# An antibody Fv against a helical face of tRNA-specific adenosine deaminase

Target, tRNA-specific adenosine deaminase from Enterobacterales: MNNDIYWMKYTLKIAMLAKNSGEIPVGAVIIKNNKIISYGYNNSIKKNDPTAHAEIIALRKAGKYLKNYRLLNTTMYVTLEPCLMCFGAIVISRISRLVFGTYNKKYNKKYNKIGMFINLLKIYNINHKLKVRPGILIKESKNIIKNFFSVKRKKK

Starting Fv: VH: QVQLVQSGAEVKKPGASVKVSCKVSGYTSTTNELHWVRQAPGKGLEWMGGFQAYSEKYIYAQKFQGRVTMTEDTSTDTAYMELSSLRSEDTAVYYCATIDLEKLLLNALDPWGQGTLVTVSS VL: QSVVTQPPSVSAAPGQKVTISCSGSSSDFDAYLVSWYQQLPGTAPKLLIYDNDKRPSGIPDRFSGSKSGTSATLGITGLQTGDEADYYCGTLDADTNEWVFGGGTKLTVL

A model of the two together, with the target as the first chain:
């Protein structure tokens, strides 16, 4: 049975670790056979590394855990639609399924509300190799990002 | 290291309310989740509610919805659980406990307070 | 709502091995991460195992956890009289957003 809500709740908790470090709260978790293979959260500021996105960290750790650069029969959960860099990394990694929370407004250009990620899969003719399930806990995923930015603007 | 120290034992009459406090030391962010669990004499553990960090809301067990209120005073690092309309079956030890996201204990309660006995007697 | 079931009691002699089971009523339990707690008489519960099989710092390795399907297991080897306690499993039910504990298992060391 598909436990995407359970794992997305877990991934939302991972995203909060980025918030605690002053990073935009994005988390990623990679699951195989109902076991956690790896996780990552945004760490670009702390590491002085513009590529230290939640997805990249999770992918690298998963490769080390499986001792394989191909992450076959895995699912990635991520709280925010992956950016262009992470799109390439996810595709190359050969994960079987991607589940994400909210859409990335930065890249949201009238793609019939299916978002950038799914449109890029179609453009590169690879949508048959990677299954994507968007919008799981979308309100919660959107709110942690909104609350992060609203707290930075509040007095105290 | 997070430590939880609770208020002392209380004796209440049926129909009253009780407010148990839990002082948190070492608590430094909203990413740690405070939860309340009670245990009636000779019985098991029963979750009452807790703070869900990513929604910034307290979630209450359905059994206690409408009777329980959980709050936090960040100026004193003290959490409160208030249970109203007390009955004799509410006699229990009431614990606070945390889910410590910084220790990656994301689905486990650690540490626990020492417990607060609330006795409801007519 | 998920129901989590434990045997009410188990017993074994000092030095022996014992296992305590924790069974979920829902197939969704297969994905759930289980934690185990020890409650010595007159004390608060103490975390023994998290994420099905991991030990927090300070817990000796004679305590172990495992999970297969809808059943989780706490294992205790080299039993000591000080292990006599109540043991609880717990998990988050994703459908109800509520923590669920097993009914507890009293371990007697004879």
């Amino acid at each position: 049975m598909n436990n995407d809500i359970y794992w997305m709740k877990y991934t939302l908790k991972i995203a909060m670790l980025a918030k605690n470090s002053g990073e935009i709260p994005v988390g990623a978790v990679i699951i195989k056979n109902n076991k956690i293979i790896s996780y990552g959260y945004n760490n670009s500021i702390k590491k002085n590394d513009p590529t230290a996105h939640a997805e990249i960290i999770a992918l690298r750790k998963a490769g080390k855990y499986l001792k394989n650069y191909r992450l076959l029969n895995t699912t990635m959960y991520v709280t925010l639609e992956p950016c262009l860099m992470c799109f390439g990394a996810i595709v190359i990694s050969r994960i079987s399924r991607l589940v994400f929370g909210t859409y990335n407004k930065k890249y949201n250009k009238k793609y019939n509300k299916i978002g950038m990620f799914i449109n890029l899969l179609k453009i590169y003719n690879i949508n048959h190799k990677l299954k994507v399930r968007p919008g799981i806990l979308i309100k919660e995923s959107k709110n942690i990002i909104k609350n992060f930015f609203s707290v930075k603007r509040k007095k105290k | 290291q997070v430590q939880l120290v609770q208020s002392g034992a209380e004796v209440k009459k049926p129909g009253a309310s009780v407010k148990v406090s839990c002082k948190v030391s070492g608590y430094t962010s909203t990413t740690n989740e405070l939860h309340w669990v009670r245990q009636a004499p000779g019985k098991g553990l029963e979750w009452m509610g807790g703070f869900q960090a990513y929604s910034e809301k307290y979630i209450y067990a359905q059994k206690f919805q409408g009777r329980v209120t959980m709050t936090e005073d960040t100026s004193t690092d003290t959490a409160y659980m208030e249970l109203s309309s007390l009955r004799s079956e509410d006699t229990a030890v009431y614990y606070c406990a945390t889910i410590d996201l910084e220790k990656l204990l994301l689905n486990a309660l650690d540490p626990w307070g020492q417990g607060t006995l609330v006795t409801v007697s007519s | 709502q998920s129901v989590v079931t434990q045997p009410p009691s188990v017993s074994a002699a000092p030095g022996q091995k014992v296992t305590i089971s924790c069974s979920g009523s829902s197939s969704d339990f297969d994905a759930y991460l289980v934690s185990w707690y020890q409650q010595l008489p007159g004390t608060a519960p103490k975390l023994l195992i998290y994420d099905n099989d991991k030990r927090p710092s300070g817990i000796p390795d004679r305590f172990s956890g495992s999970k297969s399907g809808t059943s989780a297991t706490l294992g205790i080897t080299g039993l000591q009289t000080g292990d006599e306690a109540d043991y609880y499993c717990g998990t988050l039910d994703a459908d109800t957003n509520e923590w669920v504990f097993g009914g507890g298992t009293k371990l007697t060391v004879l």

Residues are numbered sequentially along each chain, not by an antibody scheme. Binder residues are marked heavy or light, and all others belong to the target.

The site centred on the target's N-terminal helix. Initially, the light chain covered the end bearing Asn3, Tyr6 and Trp7, CDR-H3 crossed the middle at Tyr10 and Lys13, and the other heavy loops reached Met16, Lys19 and Asn20.

All structures and outcomes here were computed, not measured. Each variant was built on, and compared with, the best design so far, called the reference.

## The heavy loops near Met16 and Asn20

For heavy p.Ala53Ser + p.Glu102Asn, the model expected binding to fall sharply. Heavy Ala53 had grazed target Met16, while heavy Glu102 had rested against Asn20 and hydrogen-bonded to it. The variant could not be placed reliably, so its contacts offered no explanation, and the starting design remained the reference.

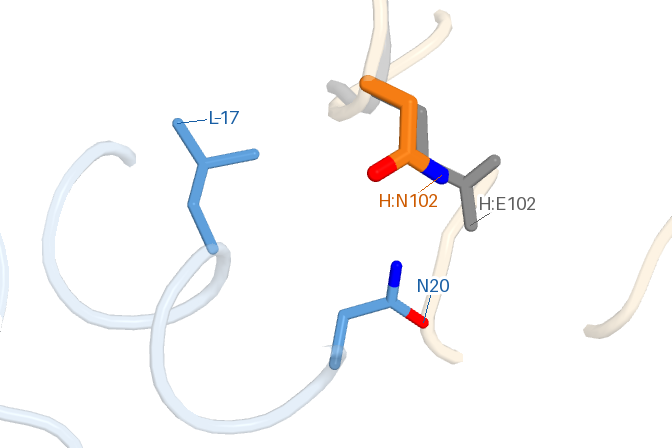
Heavy p.Glu102Asn is overlaid on the reference pose near target Leu17 and Asn20, with the old side chain gray, the new one orange and target residues blue. Dashes in these pictures mark polar contacts in a single prediction; some don't hold up in repeat predictions, and the text doesn't count them.

The heavy p.Thr31Ile + p.Glu33Tyr variant was predicted to associate far less readily than the reference. Heavy Thr31 had sat against target Met16 and Asn20, and heavy Glu33 had just reached Lys13. No dependable pose emerged. Crowding, or the loss of an acid near that lysine, may have contributed.

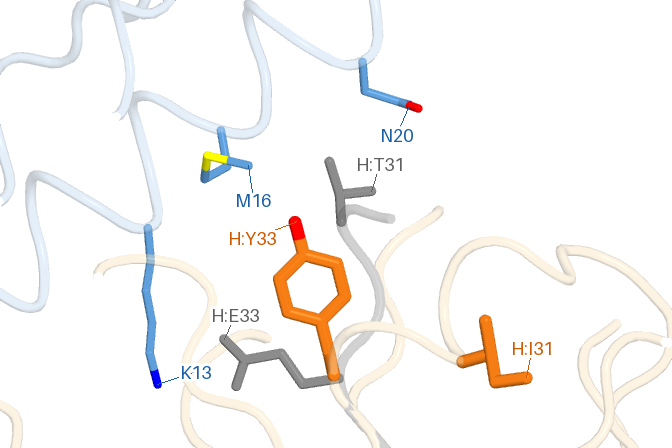
Heavy p.Thr31Ile + p.Glu33Tyr is overlaid on the reference pose beside target Lys13, Met16 and Asn20.

The computed effect of heavy p.Thr30Asn + light p.Leu92Ile on binding was roughly neutral. Heavy position 30 exchanged a glancing contact with target Lys19 for one with Asn20. Light Ile92 brushed Tyr6, as leucine had, and also Lys13, while light Ala31 lost its packing against Asn3. These marginal changes apparently added little, and neither substitution was kept.

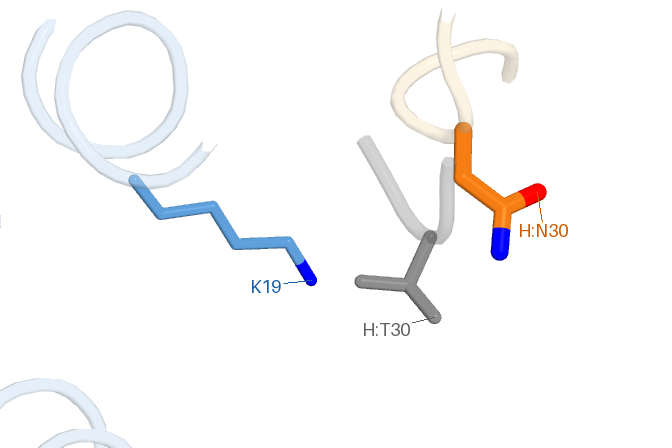
Heavy p.Thr30Asn is shown with target Lys19.

Heavy p.Tyr54Glu + light p.Tyr32Val left the modelled hold on the target much looser. Heavy Tyr54 had spread across target Leu12, Lys13, Met16 and Glu140, and light Tyr32 had leaned on Tyr6. The new pose was uncertain. A carboxylate would plausibly suit a partly nonpolar patch beside Glu140 poorly, but both rings were removed together, so neither loss could be blamed alone.

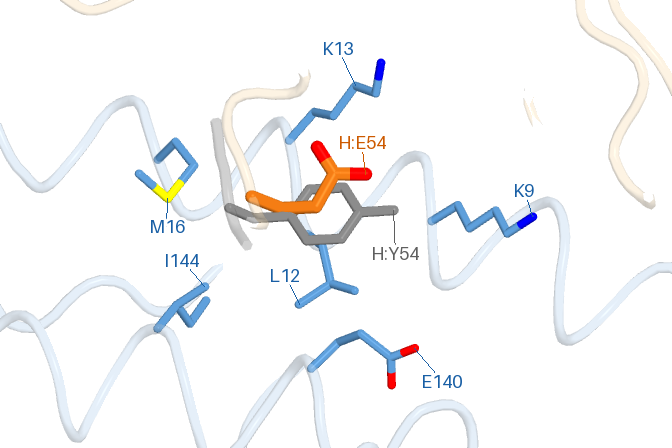
Heavy p.Tyr54Glu is shown among target Lys9, Leu12, Lys13, Met16, Glu140 and Ile144.

## The middle of the helix, from Tyr6 to Ile14

Predicted affinity for the heavy p.Asn107Phe + light p.Asp30Glu variant went up, and it became the reference. Heavy Asn107 had hydrogen-bonded to target Lys13, whereas phenylalanine nestled against Tyr6, Lys9, Tyr10 and Lys13. Tyrosine rings and the hydrocarbon stems of lysines make a good surface for an aromatic side chain. Light position 30 lost its hydrogen bond to Asn34, and light Ala94 its backbone bond to Lys9. The phenylalanine therefore seemed the likelier source of the gain, although it was never introduced alone.

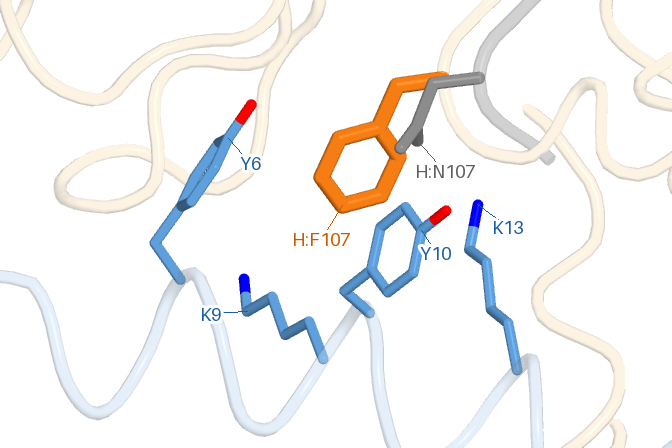
Heavy p.Asn107Phe is shown with target Tyr6, Lys9, Tyr10 and Lys13.

For light p.Leu92Tyr, the model expected binding to rise, and this substitution joined the reference. Leucine had only skimmed target Tyr6 and Lys9. Tyrosine lay against Lys9 and hydrogen-bonded to it, and the backbone bond from light Ala94 to Lys9 returned. Here the gain belonged to a single substitution, probably because tyrosine supplied reach and a polar tip that both leucine and isoleucine lacked.

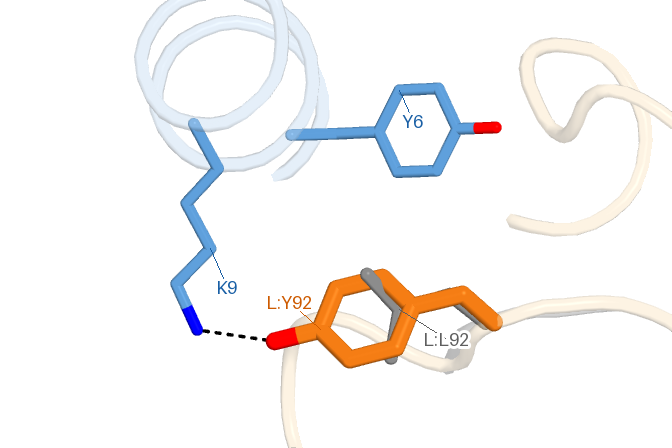
Light p.Leu92Tyr is shown beside target Tyr6 and Lys9.

The heavy p.Leu106Thr variant was predicted to associate about as readily as the reference, and was not adopted. Threonine preserved the packing against target Tyr10 and Lys13 and the backbone hydrogen bond to Lys13. It gave up Ile14, while heavy Tyr54 picked up Ile144. Either the contact with Ile14 mattered little or the new one offset its loss.

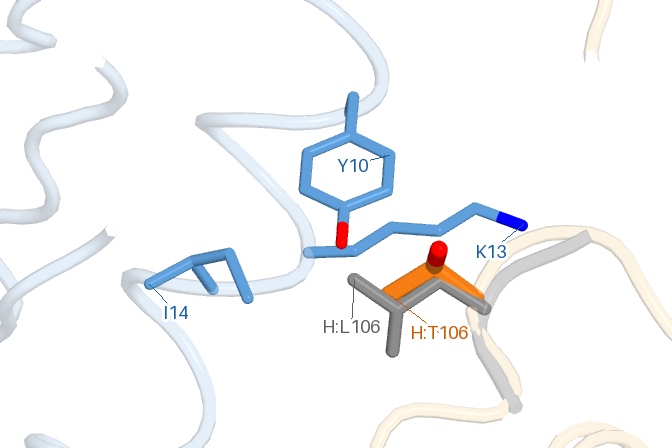
Heavy p.Leu106Thr is shown with target Tyr10, Lys13 and Ile14.

## The helix ends and the neighbouring strand

The computed effect of heavy p.Glu102Val + p.Leu104Tyr + light p.Asp28Glu + p.Ala31Asp on binding was strongly negative. Heavy Glu102 had bonded to target Asn20, heavy Leu104 had rested on Tyr39, and light Ala31 and, faintly, light Asp28 had met Asn3. The binder shifted, leaving none of the substituted residues in stable contact. Heavy Ser29 and Thr31 also lost their hydrogen bonds to Asn20, and the latter came away from Met16. The shift could not be traced to one substitution.

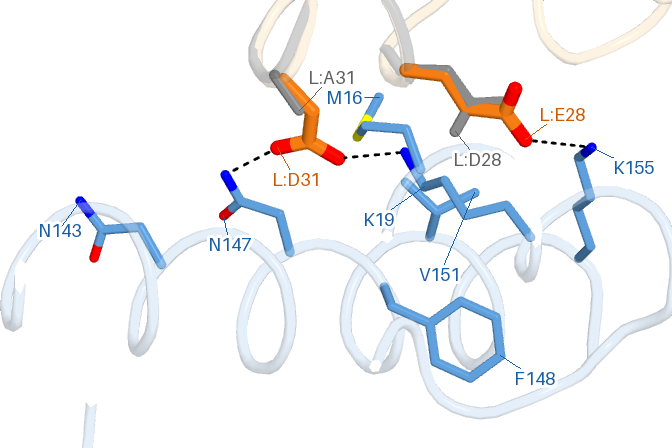
Light p.Asp28Glu + p.Ala31Asp is shown with the earlier binder overlaid on the variant's pose, alongside target Met16, Lys19, Asn143, Asn147, Phe148, Val151 and Lys155.

Heavy p.Ala53Val + p.Glu102Lys + light p.Ala31Thr + p.Asp53Glu left the modelled hold tighter, and all four entered the reference. Heavy Val53 settled against target Met16, which alanine had scarcely reached. Light Thr31 kept the packing against Asn3, added a hydrogen bond to it, and extended to Tyr6 and Trp7. Both slightly larger side chains plausibly filled spare room.

Heavy Lys102 only grazed Leu17 and Asn20, forfeiting glutamate's hydrogen bond, while light Glu53 made a faint new contact with Lys35. Elsewhere, heavy Leu101 gained packing against Leu17 and light Leu33 against Tyr6. Heavy Ser29 and Thr31 lost the same contacts as in the preceding variant, suggesting that these were dispensable. The credit belonged to the set as a whole.

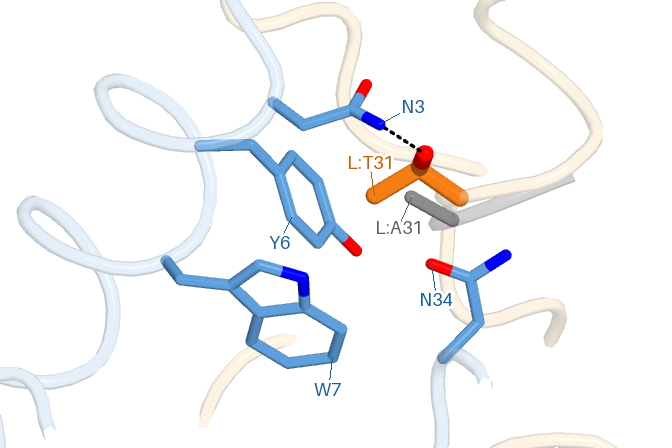
Light p.Ala31Thr is shown with target Asn3, Tyr6, Trp7 and Asn34.

Predicted affinity for the light p.Asp51Phe variant went down. Aspartate had lightly touched target Tyr10 and Ile36, and phenylalanine packed against Tyr10. The contacts did not explain the decline, a reminder that added packing need not improve a design.

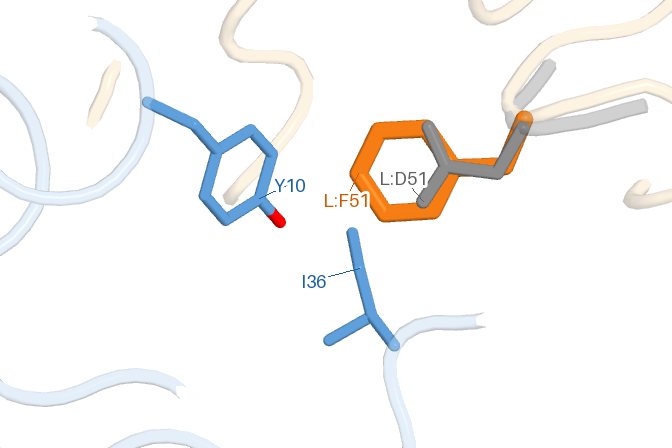
Light p.Asp51Phe is shown beside target Tyr10 and Ile36.

## The surroundings of Lys9 and Lys13

For heavy p.Glu33Asp + p.Tyr54Asn + p.Leu104Ile + light p.Asp51Asn, the model expected binding to fall steeply. In the reference, heavy Glu33 now formed a salt bridge with target Lys13, and heavy Tyr54 covered Lys9, Leu12, Lys13, Met16 and Glu140. Heavy Leu104 met Tyr39, and light Asp51 brushed Tyr10 and Ile36. The variant had no trustworthy pose, though the shortened acid and the missing ring were reasonable suspects.

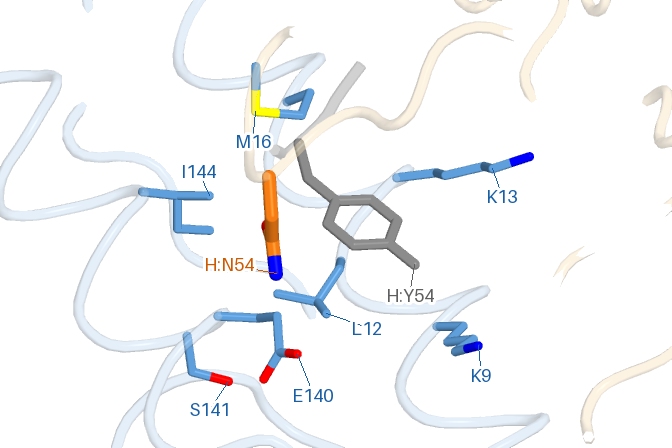
Heavy p.Tyr54Asn is overlaid on the reference pose among target Lys9, Leu12, Lys13, Met16, Glu140, Ser141 and Ile144.

The heavy p.Tyr54Leu + p.Leu101Asp + p.Phe107Ser + light p.Leu33Ser variant was predicted to associate far less readily. The replaced residues had together lined the helix from target Tyr6 to Leu17, with heavy Leu101 on Lys13 and Leu17, and light Leu33 on Tyr6, Trp7 and Tyr10. The model could not settle on a placement, perhaps because so much nonpolar surface vanished at once.

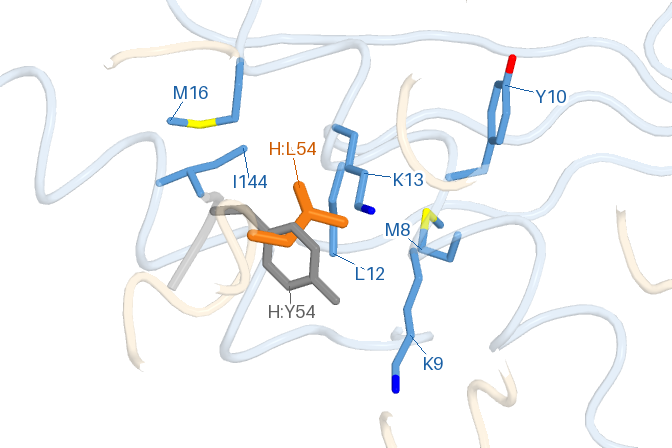
Heavy p.Tyr54Leu is overlaid on the reference pose near target residues including Lys9, Leu12, Lys13 and Met16.

The computed effect of heavy p.Glu33Asp + light p.Asp28Gly + p.Tyr32Ser + p.Tyr92Phe on binding was negative. The shorter heavy Asp33 lost the salt bridge and hardly reached target Lys13. Light Phe92, lacking the hydroxyl, lost the hydrogen bond to Lys9 and only skimmed Tyr6 and Lys9. Light Ser32 still lay against Tyr6, and light Gly28 dropped a faint contact with Asn3. Elsewhere, heavy Leu101 left Leu17 and light Asn97 gained a hydrogen bond to Lys9. The lost salt bridge and hydroxyl offered a plausible explanation, though neither was isolated.

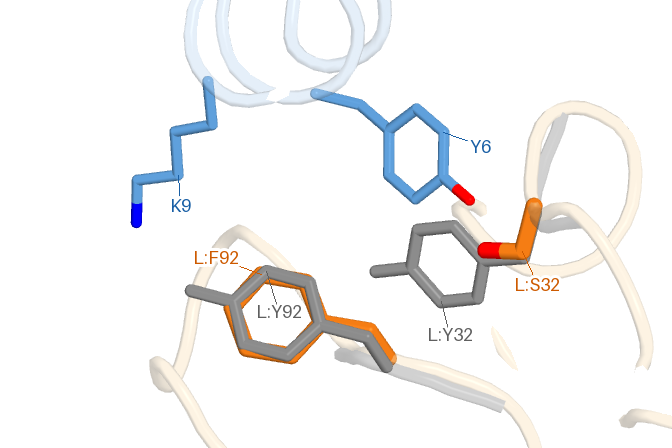
Light p.Tyr32Ser + p.Tyr92Phe is shown with target Tyr6 and Lys9.

Heavy p.Leu101Lys left the modelled hold looser. Lysine retained leucine's packing against target Leu17 but lost that against Lys13, possibly because like charges repelled. Heavy Thr30 also lost a hydrogen bond to Asn20, and a new one from light Asn97 to Lys9 evidently did not compensate.

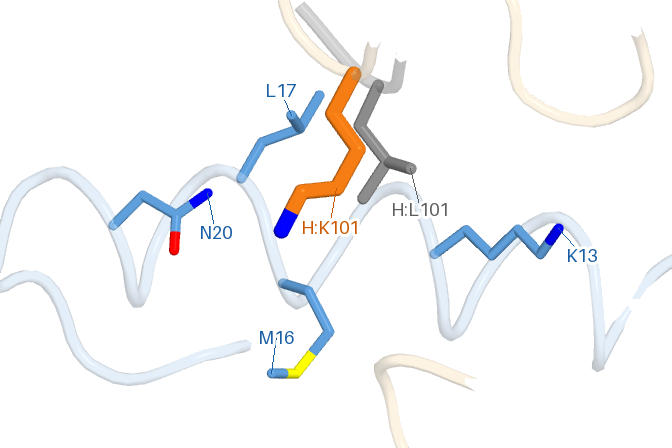
Heavy p.Leu101Lys is shown with target Lys13, Met16, Leu17 and Asn20.

## The whole interface

The best design carried heavy p.Ala53Val + p.Glu102Lys + p.Asn107Phe + light p.Asp30Glu + p.Ala31Thr + p.Asp53Glu + p.Leu92Tyr. It was predicted to bind far better than the start, with a confidently modelled interface.

Final Fv: VH: QVQLVQSGAEVKKPGASVKVSCKVSGYTSTTNELHWVRQAPGKGLEWMGGFQVYSEKYIYAQKFQGRVTMTEDTSTDTAYMELSSLRSEDTAVYYCATIDLKKLLLFALDPWGQGTLVTVSS VL: QSVVTQPPSVSAAPGQKVTISCSGSSSDFETYLVSWYQQLPGTAPKLLIYDNEKRPSGIPDRFSGSKSGTSATLGITGLQTGDEADYYCGTYDADTNEWVFGGGTKLTVL

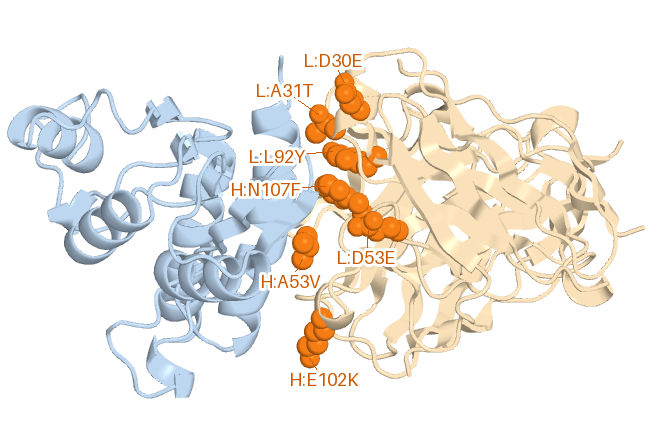
The final complex is shown with the target pale blue, the binder pale orange and side chains that differ from the start as orange spheres.

The predictions favored aromatic and aliphatic packing along the helix, with polar partners for its lysines. The clearest evidence supported tyrosine at light 92, bonding to target Lys9, and leucine over lysine at heavy 101. Combined substitutions suggested phenylalanine at heavy 107, tyrosine at heavy 54, and glutamate at heavy 33, long enough to reach Lys13. They also pointed to small branched residues, with valine at heavy 53 against Met16 and threonine at light 31 against Asn3. Heavy 106 accepted leucine or threonine, both of which kept its backbone hydrogen bond.

The predictions disfavored phenylalanine at light 51, lysine at heavy 101 beside target Lys13, and every combination that replaced heavy Tyr54 or heavy Glu33.